Mutating a nanobody against a YCII-related protein

A proline on one strand of the target sits against two leucines of the starting nanobody's CDR3 loop, in a site bordered by helices and loops. The target is a YCII-related domain-containing protein from Candidatus Bathyarchaeota archaeon. All structures and binding outcomes here are computed, and none has been measured.

Target sequence: MKFDEFTVSFLLARPDAPKLREAEGNRLQDAHLRYLSKLHDEGNLLAPGPVIGPRTHPLRGFCIFRVPPDEAKKLMEDDPMFKAGRHIHEHHPWMVPTGVISFPKSHLPVSTSEVSD

Starting nanobody: QVQLVESGGGSVQAGGSLRLSCAASGYTSSIIVVAWFRQAPGKGDERVAVIFTGSGSTNYADSVKGRFTISQDNAKNTVYLQMNSLKPEDTALYYCASLLKPNLYSGDMNWGQGTQVTVSS

Predicted structure:
Amino acid sequence: MKFDEFTVSFLLARPDAPKLREAEGNRLQDAHLRYLSKLHDEGNLLAPGPVIGPRTHPLRGFCIFRVPPDEAKKLMEDDPMFKAGRHIHEHHPWMVPTGVISFPKSHLPVSTSEVSD
Amino acid sequence: QVQLVESGGGSVQAGGSLRLSCAASGYTSSIIVVAWFRQAPGKGDERVAVIFTGSGSTNYADSVKGRFTISQDNAKNTVYLQMNSLKPEDTALYYCASLLKPNLYSGDMNWGQGTQVTVSS
């Protein structure tokens, strides 16, 4: 059996994440959306998305990357949300039998206003 | 910024019913997911029910399927959890959460404080 190789990256809430004023939070979210959209357009980030989990568990979302875990780590260290201390990340190899999943390119929102419209 | 307030908790005998409400205020048009969770003493939190507000799609924990129903009333900005055939193991603090469009990738949610449900034998 052949496998496709990806990276799964978990976005985890920090217990000490700073509280942000609404305007600052919106700017940070815009920068985060724009950055992940750029990674998607480059073909590096295949799929981002939120995880709906309990408040006592830190998991908030995960991303699937085309690139190996060390490269995904380097890309995500430039995420404005990571730089602002909102999340920590875990990157893991993810193996899927060849042909089970595909990642068609799609438009991702690049700003909070685009999502909120 | 969205604020969530739960209500409708209380004490009930096994086999009874309760309806919980999760009332939202603020930028409620940005809400894309609402979920109910429960926390029982000495146990981890459990995701009970989820509603995707656009499509109306729902998801339930196996422990509550067929007994609980999540629904929305967009005119009132309120999500309900109808709980039927209640069992003592359903005793927990029930809290709701919302995911807003701006948090689509971050996964950060707004949390309510919770409403207590107690089911006696």

Residues are numbered sequentially along each chain, not by an antibody scheme. Mutations are always in the binder, and each variant is made from, and compared with, the best design so far.

1. Q: In CDR3, K101 rests against target V115 and S116. What does K101R do?

A: Computed binding is about the same, so lysine stays. Arginine touches only V115, and one long cation apparently serves as well as the other.

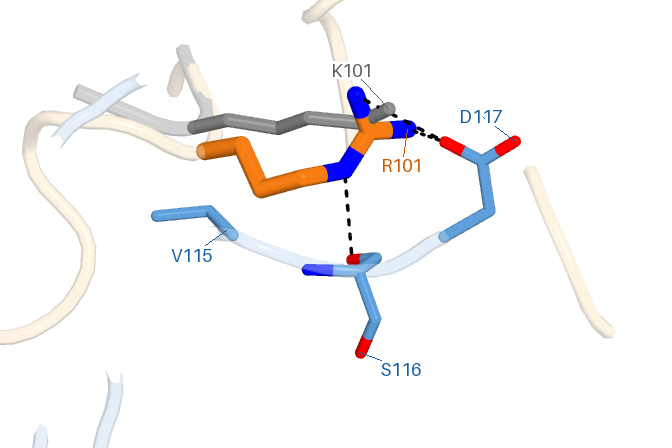
K101R near target V115, S116 and D117, with the old side chain gray, the new one orange and target residues blue. These views use one predicted model apiece and draw its polar contacts as dashes; some don't hold up in repeat predictions, and the text doesn't count them.

2. Q: Y27 in CDR1 grazes target E22, and L99 in CDR3 lies on target P50. How does Y27F+L99N fare?

A: It is disfavored by the calculation. The model cannot place this variant reliably, so its contacts are unknown. A polar amide may be a poor partner for the proline ring, but the two mutations cannot be separated.

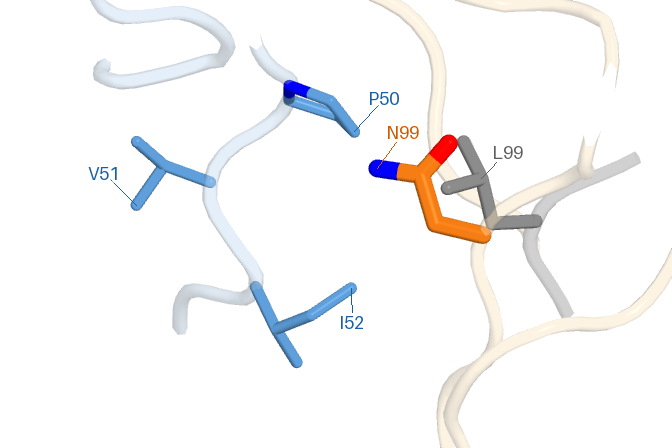
L99N with target P50, V51 and I52.

3. Q: Also in CDR3, L104 touches target P50, while D108 forms a salt bridge with target R86 and a hydrogen bond to H87. What follows from L104F+D108F?

A: Computed binding goes down. F104 meets target G49 and P50, and F108 lies against A13, R86 and H87. The added packing probably fails to repay the lost polar bonds, though either ring could be responsible.

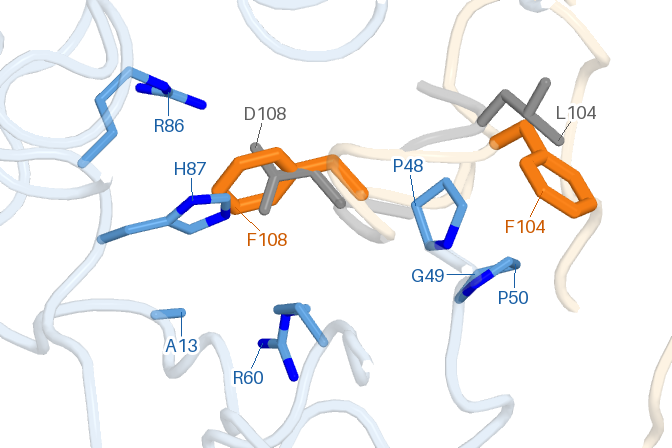
L104F+D108F among target A13, G49, P50, R86 and H87.

4. Q: Y27 has only its faint contact with target E22, and G107 in CDR3 brushes target P50 and R60. What about Y27V+G107K?

A: The pair is predicted to impair binding, and no dependable structure emerges. Lysine might crowd the loop or repel target R60, but a cost from V27 cannot be excluded.

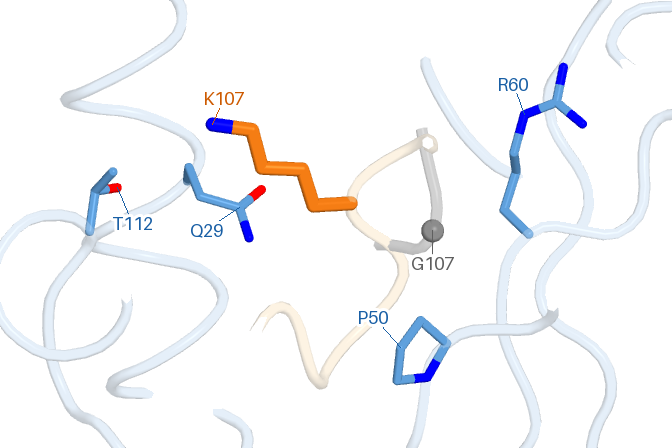
G107K with target Q29, P50, R60 and T112.

5. Q: P102 in CDR3 touches target Q29 and T112, and its backbone hydrogen-bonds to Q29. What does P102R change?

A: Computed binding goes up, and R102 is carried forward. Arginine still touches Q29 and T112, reaches target N26 and forms a salt bridge with target D30. Its reach toward this polar helix plausibly outweighs the losses elsewhere, including binder D108's salt bridge to target R86.

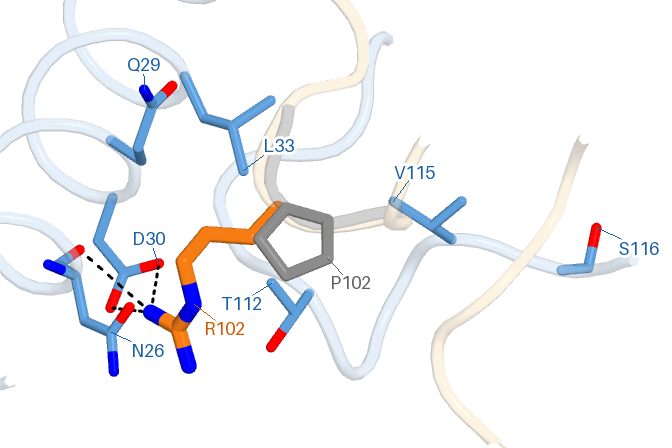
P102R with target N26, Q29, D30 and T112.

6. Q: G54 in CDR2 is just within reach of the target's terminal D117. How does G54K compare?

A: The calculation shows no clear difference, so glycine remains. Lysine leans on D117 without forming a salt bridge, and such a contact at the edge of the site may be worth little.

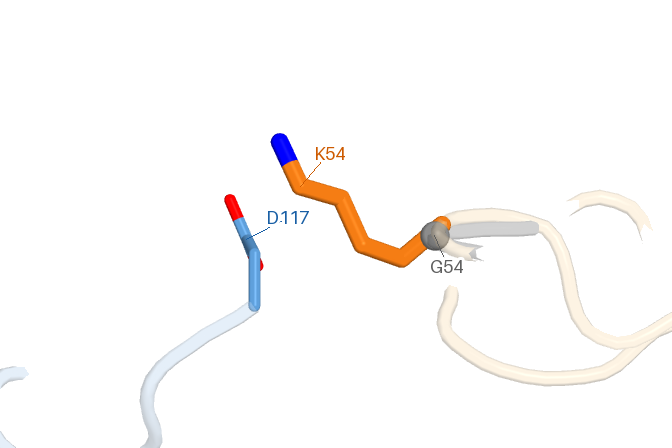
G54K beside target D117.

7. Q: In CDR3, N103 touches and hydrogen-bonds to target Q29, while D108 now hydrogen-bonds to Q29 and H87. What is the effect of N103D+D108K?

A: This variant is far less likely to bind, by the model, and its placement is uncertain. Lysine would bring positive charge near target R60 and R86, and aspartate lacks asparagine's hydrogen-bond donor. Either could contribute.

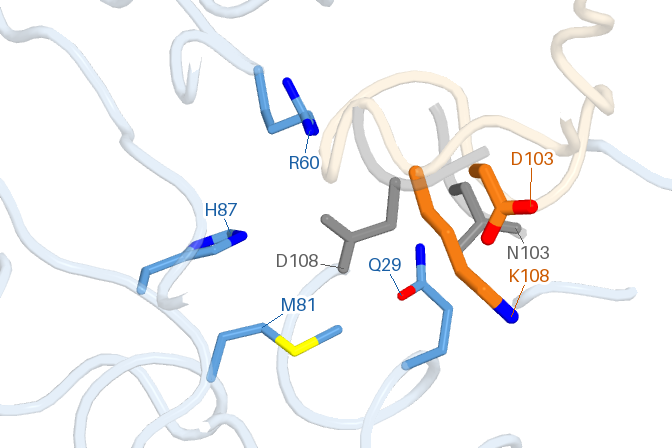
N103D+D108K with target Q29, R60, M81 and H87.

8. Q: R102 contacts target N26, Q29, D30 and T112, and L104 touches target P50 and V115. What happens with R102P+L104I?

A: The change is computed to be unfavorable. Proline keeps only T112, and isoleucine holds V115 but trades P50 for target P109. Losing arginine's reach fits variant 5, although the isoleucine may also matter.

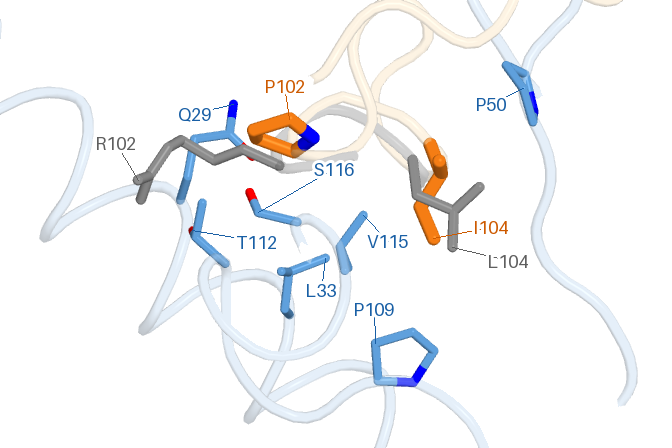
R102P+L104I with target Q29, P50, P109, T112 and V115.

9. Q: G54 skims target D117. K101 now touches target V115, hydrogen-bonds to its backbone and makes a salt bridge with D117. How does G54K+K101P fare?

A: It is predicted to improve binding, and both mutations are kept. K54 hydrogen-bonds to the backbone of target S116 and D117. P101 lies against V115 and S116, and the backbones of P101 and R102 both bond to target Q29. Since G54K alone made little difference, the gain appears to need proline, which may stiffen CDR3 while K54 takes over at the target's tail.

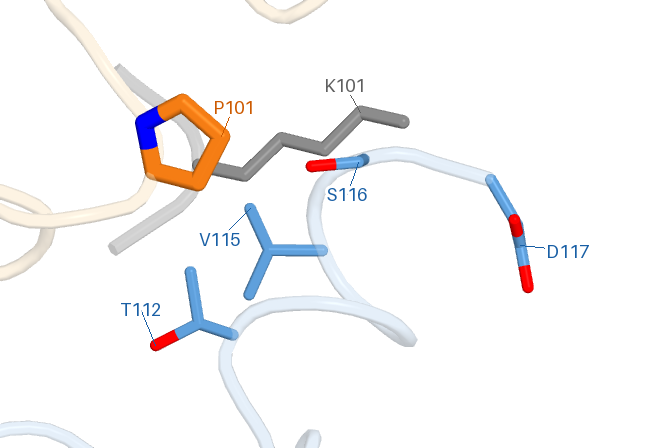
K101P with target T112, V115, S116 and D117.

10. Q: G107 makes only glancing contact with target P50 and R60. What does G107S do?

A: Computed binding goes down sharply. Serine touches P50 and hydrogen-bonds to the backbone of target V51 and R60, but binder P101 loses its bond to Q29 and K54 its bond to S116. Even a small side chain here may shift the loop, so new local bonds need not mean a better interface.

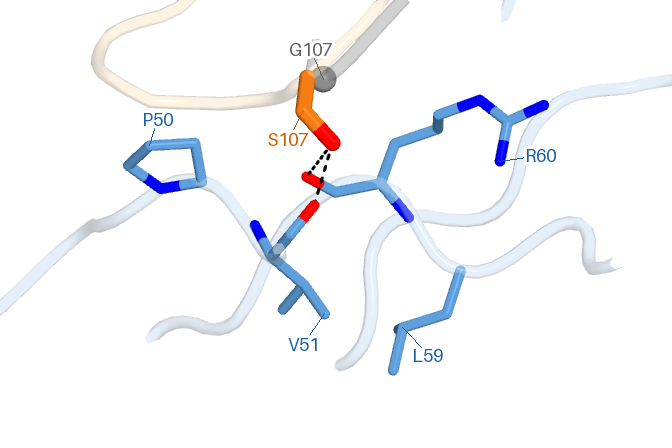
G107S with target P50, V51, L59 and R60.

11. Q: L99 sits on target P50. R102 now lies along target E22 and G25, with its backbone bonded to Q29. What comes of L99Q+R102P?

A: The calculation strongly disfavors it and gives no trustworthy arrangement of the complex. The variant removes a nonpolar partner of P50 along with the arginine favored earlier, and both losses may count.

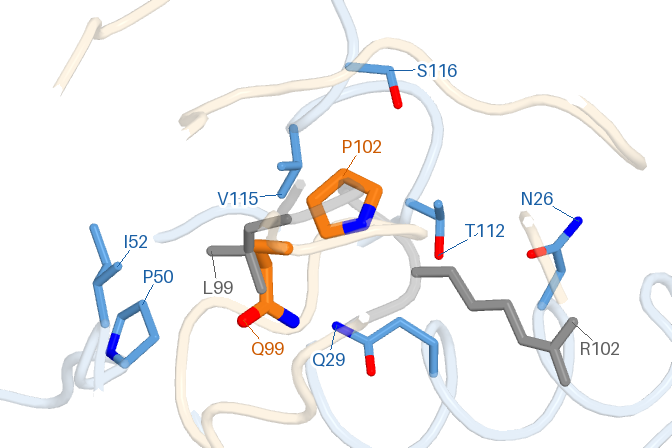
L99Q+R102P with target N26, Q29, P50, I52 and T112.

12. Q: P101 contacts target V115 and S116 and bonds through its backbone to Q29. What is the result of P101L?

A: The variant is less likely to bind, by the model. Leucine touches only V115, the backbone bonds from binder positions 101 and 102 to Q29 disappear, and K54 loses its bonds to the target's tail. This suggests that proline supplies loop shape as well as nonpolar surface.

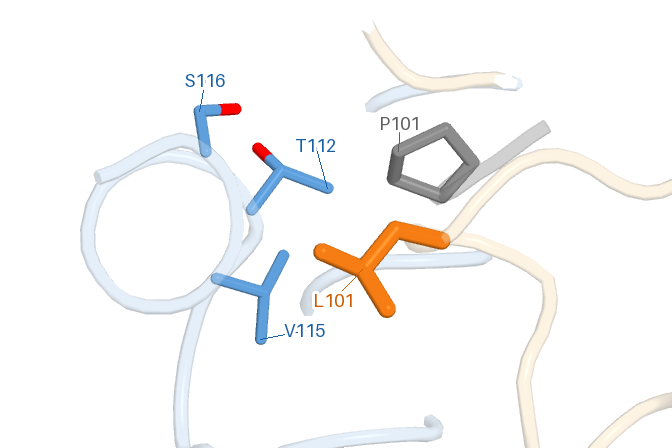
P101L with target T112, V115 and S116.

13. Q: P101 has those same contacts, and D108 again pairs with target R86 and hydrogen-bonds to H87. How does P101F+D108S compare?

A: It is computed to be unfavorable. Phenylalanine spreads over target L33, P109 through T112, and V115, while serine scarcely reaches Q29 and R60. The hydrogen bonds lost with P101L are lost again. Broad packing seems not to replace loop shape and charge pairing, though the share of each is unknown.

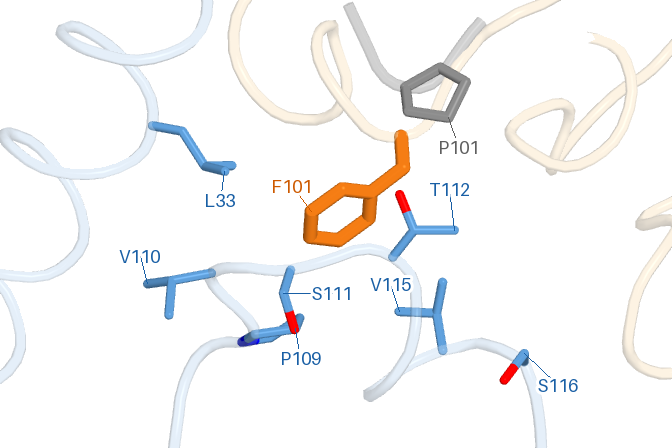
P101F with target L33, P109, V110, S111, T112 and V115.

14. Q: L99 covers target P50, and S106 in CDR3 lightly touches target L11, R60 and H87. What does L99V+S106G bring?

A: Computed binding falls by a large margin. Valine touches target I52 instead of P50, and glycine makes a backbone hydrogen bond to H87. Binder P101 loses its bond to Q29, and K54 its bonds to the tail. A shorter side chain and a more flexible backbone could each unsettle the loop.

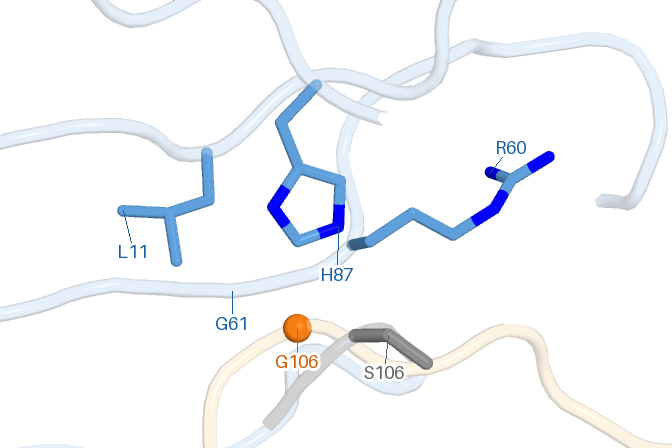
S106G with target L11, R60, G61 and H87.

15. Q: I32 in CDR1 rests on target V115, and S106 has its light contacts with target L11, R60 and H87. What is the outcome of I32L+S106Q?

A: The pair is favored by the calculation and becomes the best design so far. Leucine keeps the V115 contact. Glutamine hydrogen-bonds to target Q29 and H32 and lies against M81 and H87. Its length and amide tip offer a likely explanation, but neither mutation is tested alone.

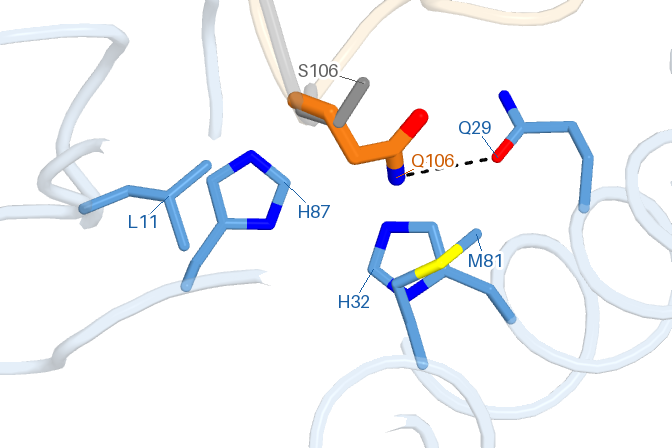
S106Q with target L11, Q29, H32, M81 and H87.

16. Q: K54 now hydrogen-bonds to the backbone of target V115, while Q106 bonds to target Q29 and H32 and touches M81 and H87. What does K54F+Q106V do?

A: It is predicted to impair binding severely. Phenylalanine finds no lasting partner, and valine touches only H87. Binder P101 and D108 also lose their bonds to Q29 and H87, respectively. Neither new side chain can hydrogen-bond, which probably accounts for the drop, although their costs cannot be separated.

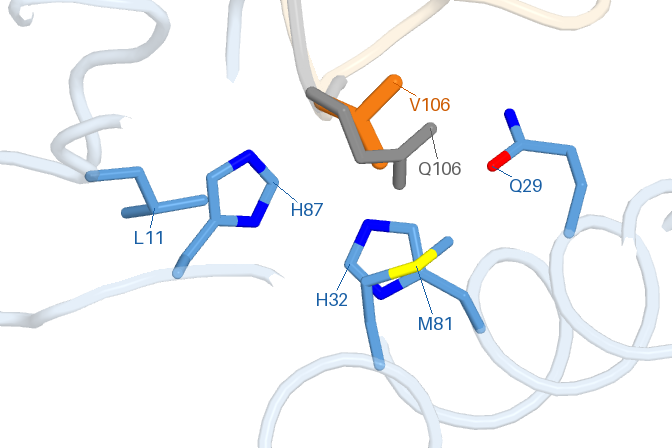
Q106V with target L11, Q29, H32, M81 and H87.

The best design overall is variant 15, carrying I32L+G54K+K101P+P102R+S106Q. It is far more likely to bind than the start, by the model, and its interface is predicted with confidence.

Final nanobody: QVQLVESGGGSVQAGGSLRLSCAASGYTSSILVVAWFRQAPGKGDERVAVIFTKSGSTNYADSVKGRFTISQDNAKNTVYLQMNSLKPEDTALYYCASLLPRNLYQGDMNWGQGTQVTVSS

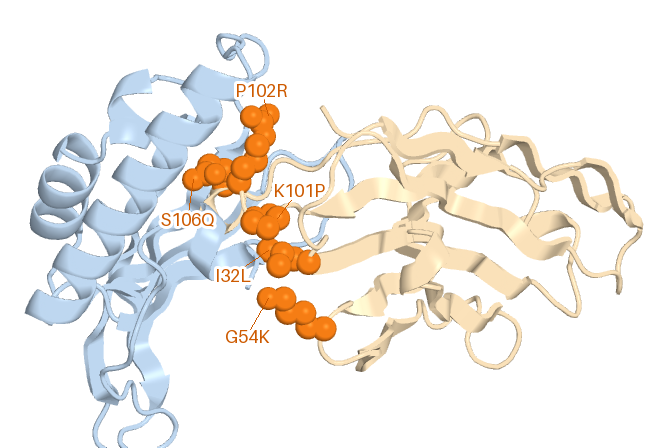
The whole final complex, with the target pale blue, the binder pale orange and side chains that differ from the start as orange spheres.

What the predictions favor for this target is nonpolar cover around P50, supported by polar bonds from a well-shaped CDR3. Binder L99 and L104 cover that proline, and Y105 lies against target H32, L33, L36, P48 and G49. Binder V33, F37, D45, R47, Y95, M109 and W111 hold the target loop from I52 to T56. These residues and Y105 are never mutated, so their preferences remain untested.

The predictions also favor proline at binder position 101, glycine at 107 and arginine at 102, although arginine's early salt bridge is absent from the final model. With less certainty, they favor glutamine at 106 for target Q29 and H32, aspartate at 108 for target R60, R86 and H87, and leucine at 32 and lysine at 54 for the target's tail. They argue against adding a side chain at 107 or replacing the proline at 101. On the evidence of paired mutations only, they also discourage polar or shorter residues at 99, replacing leucine at 104, losing the negative charge at 108, and nonpolar replacements at 54 and 106.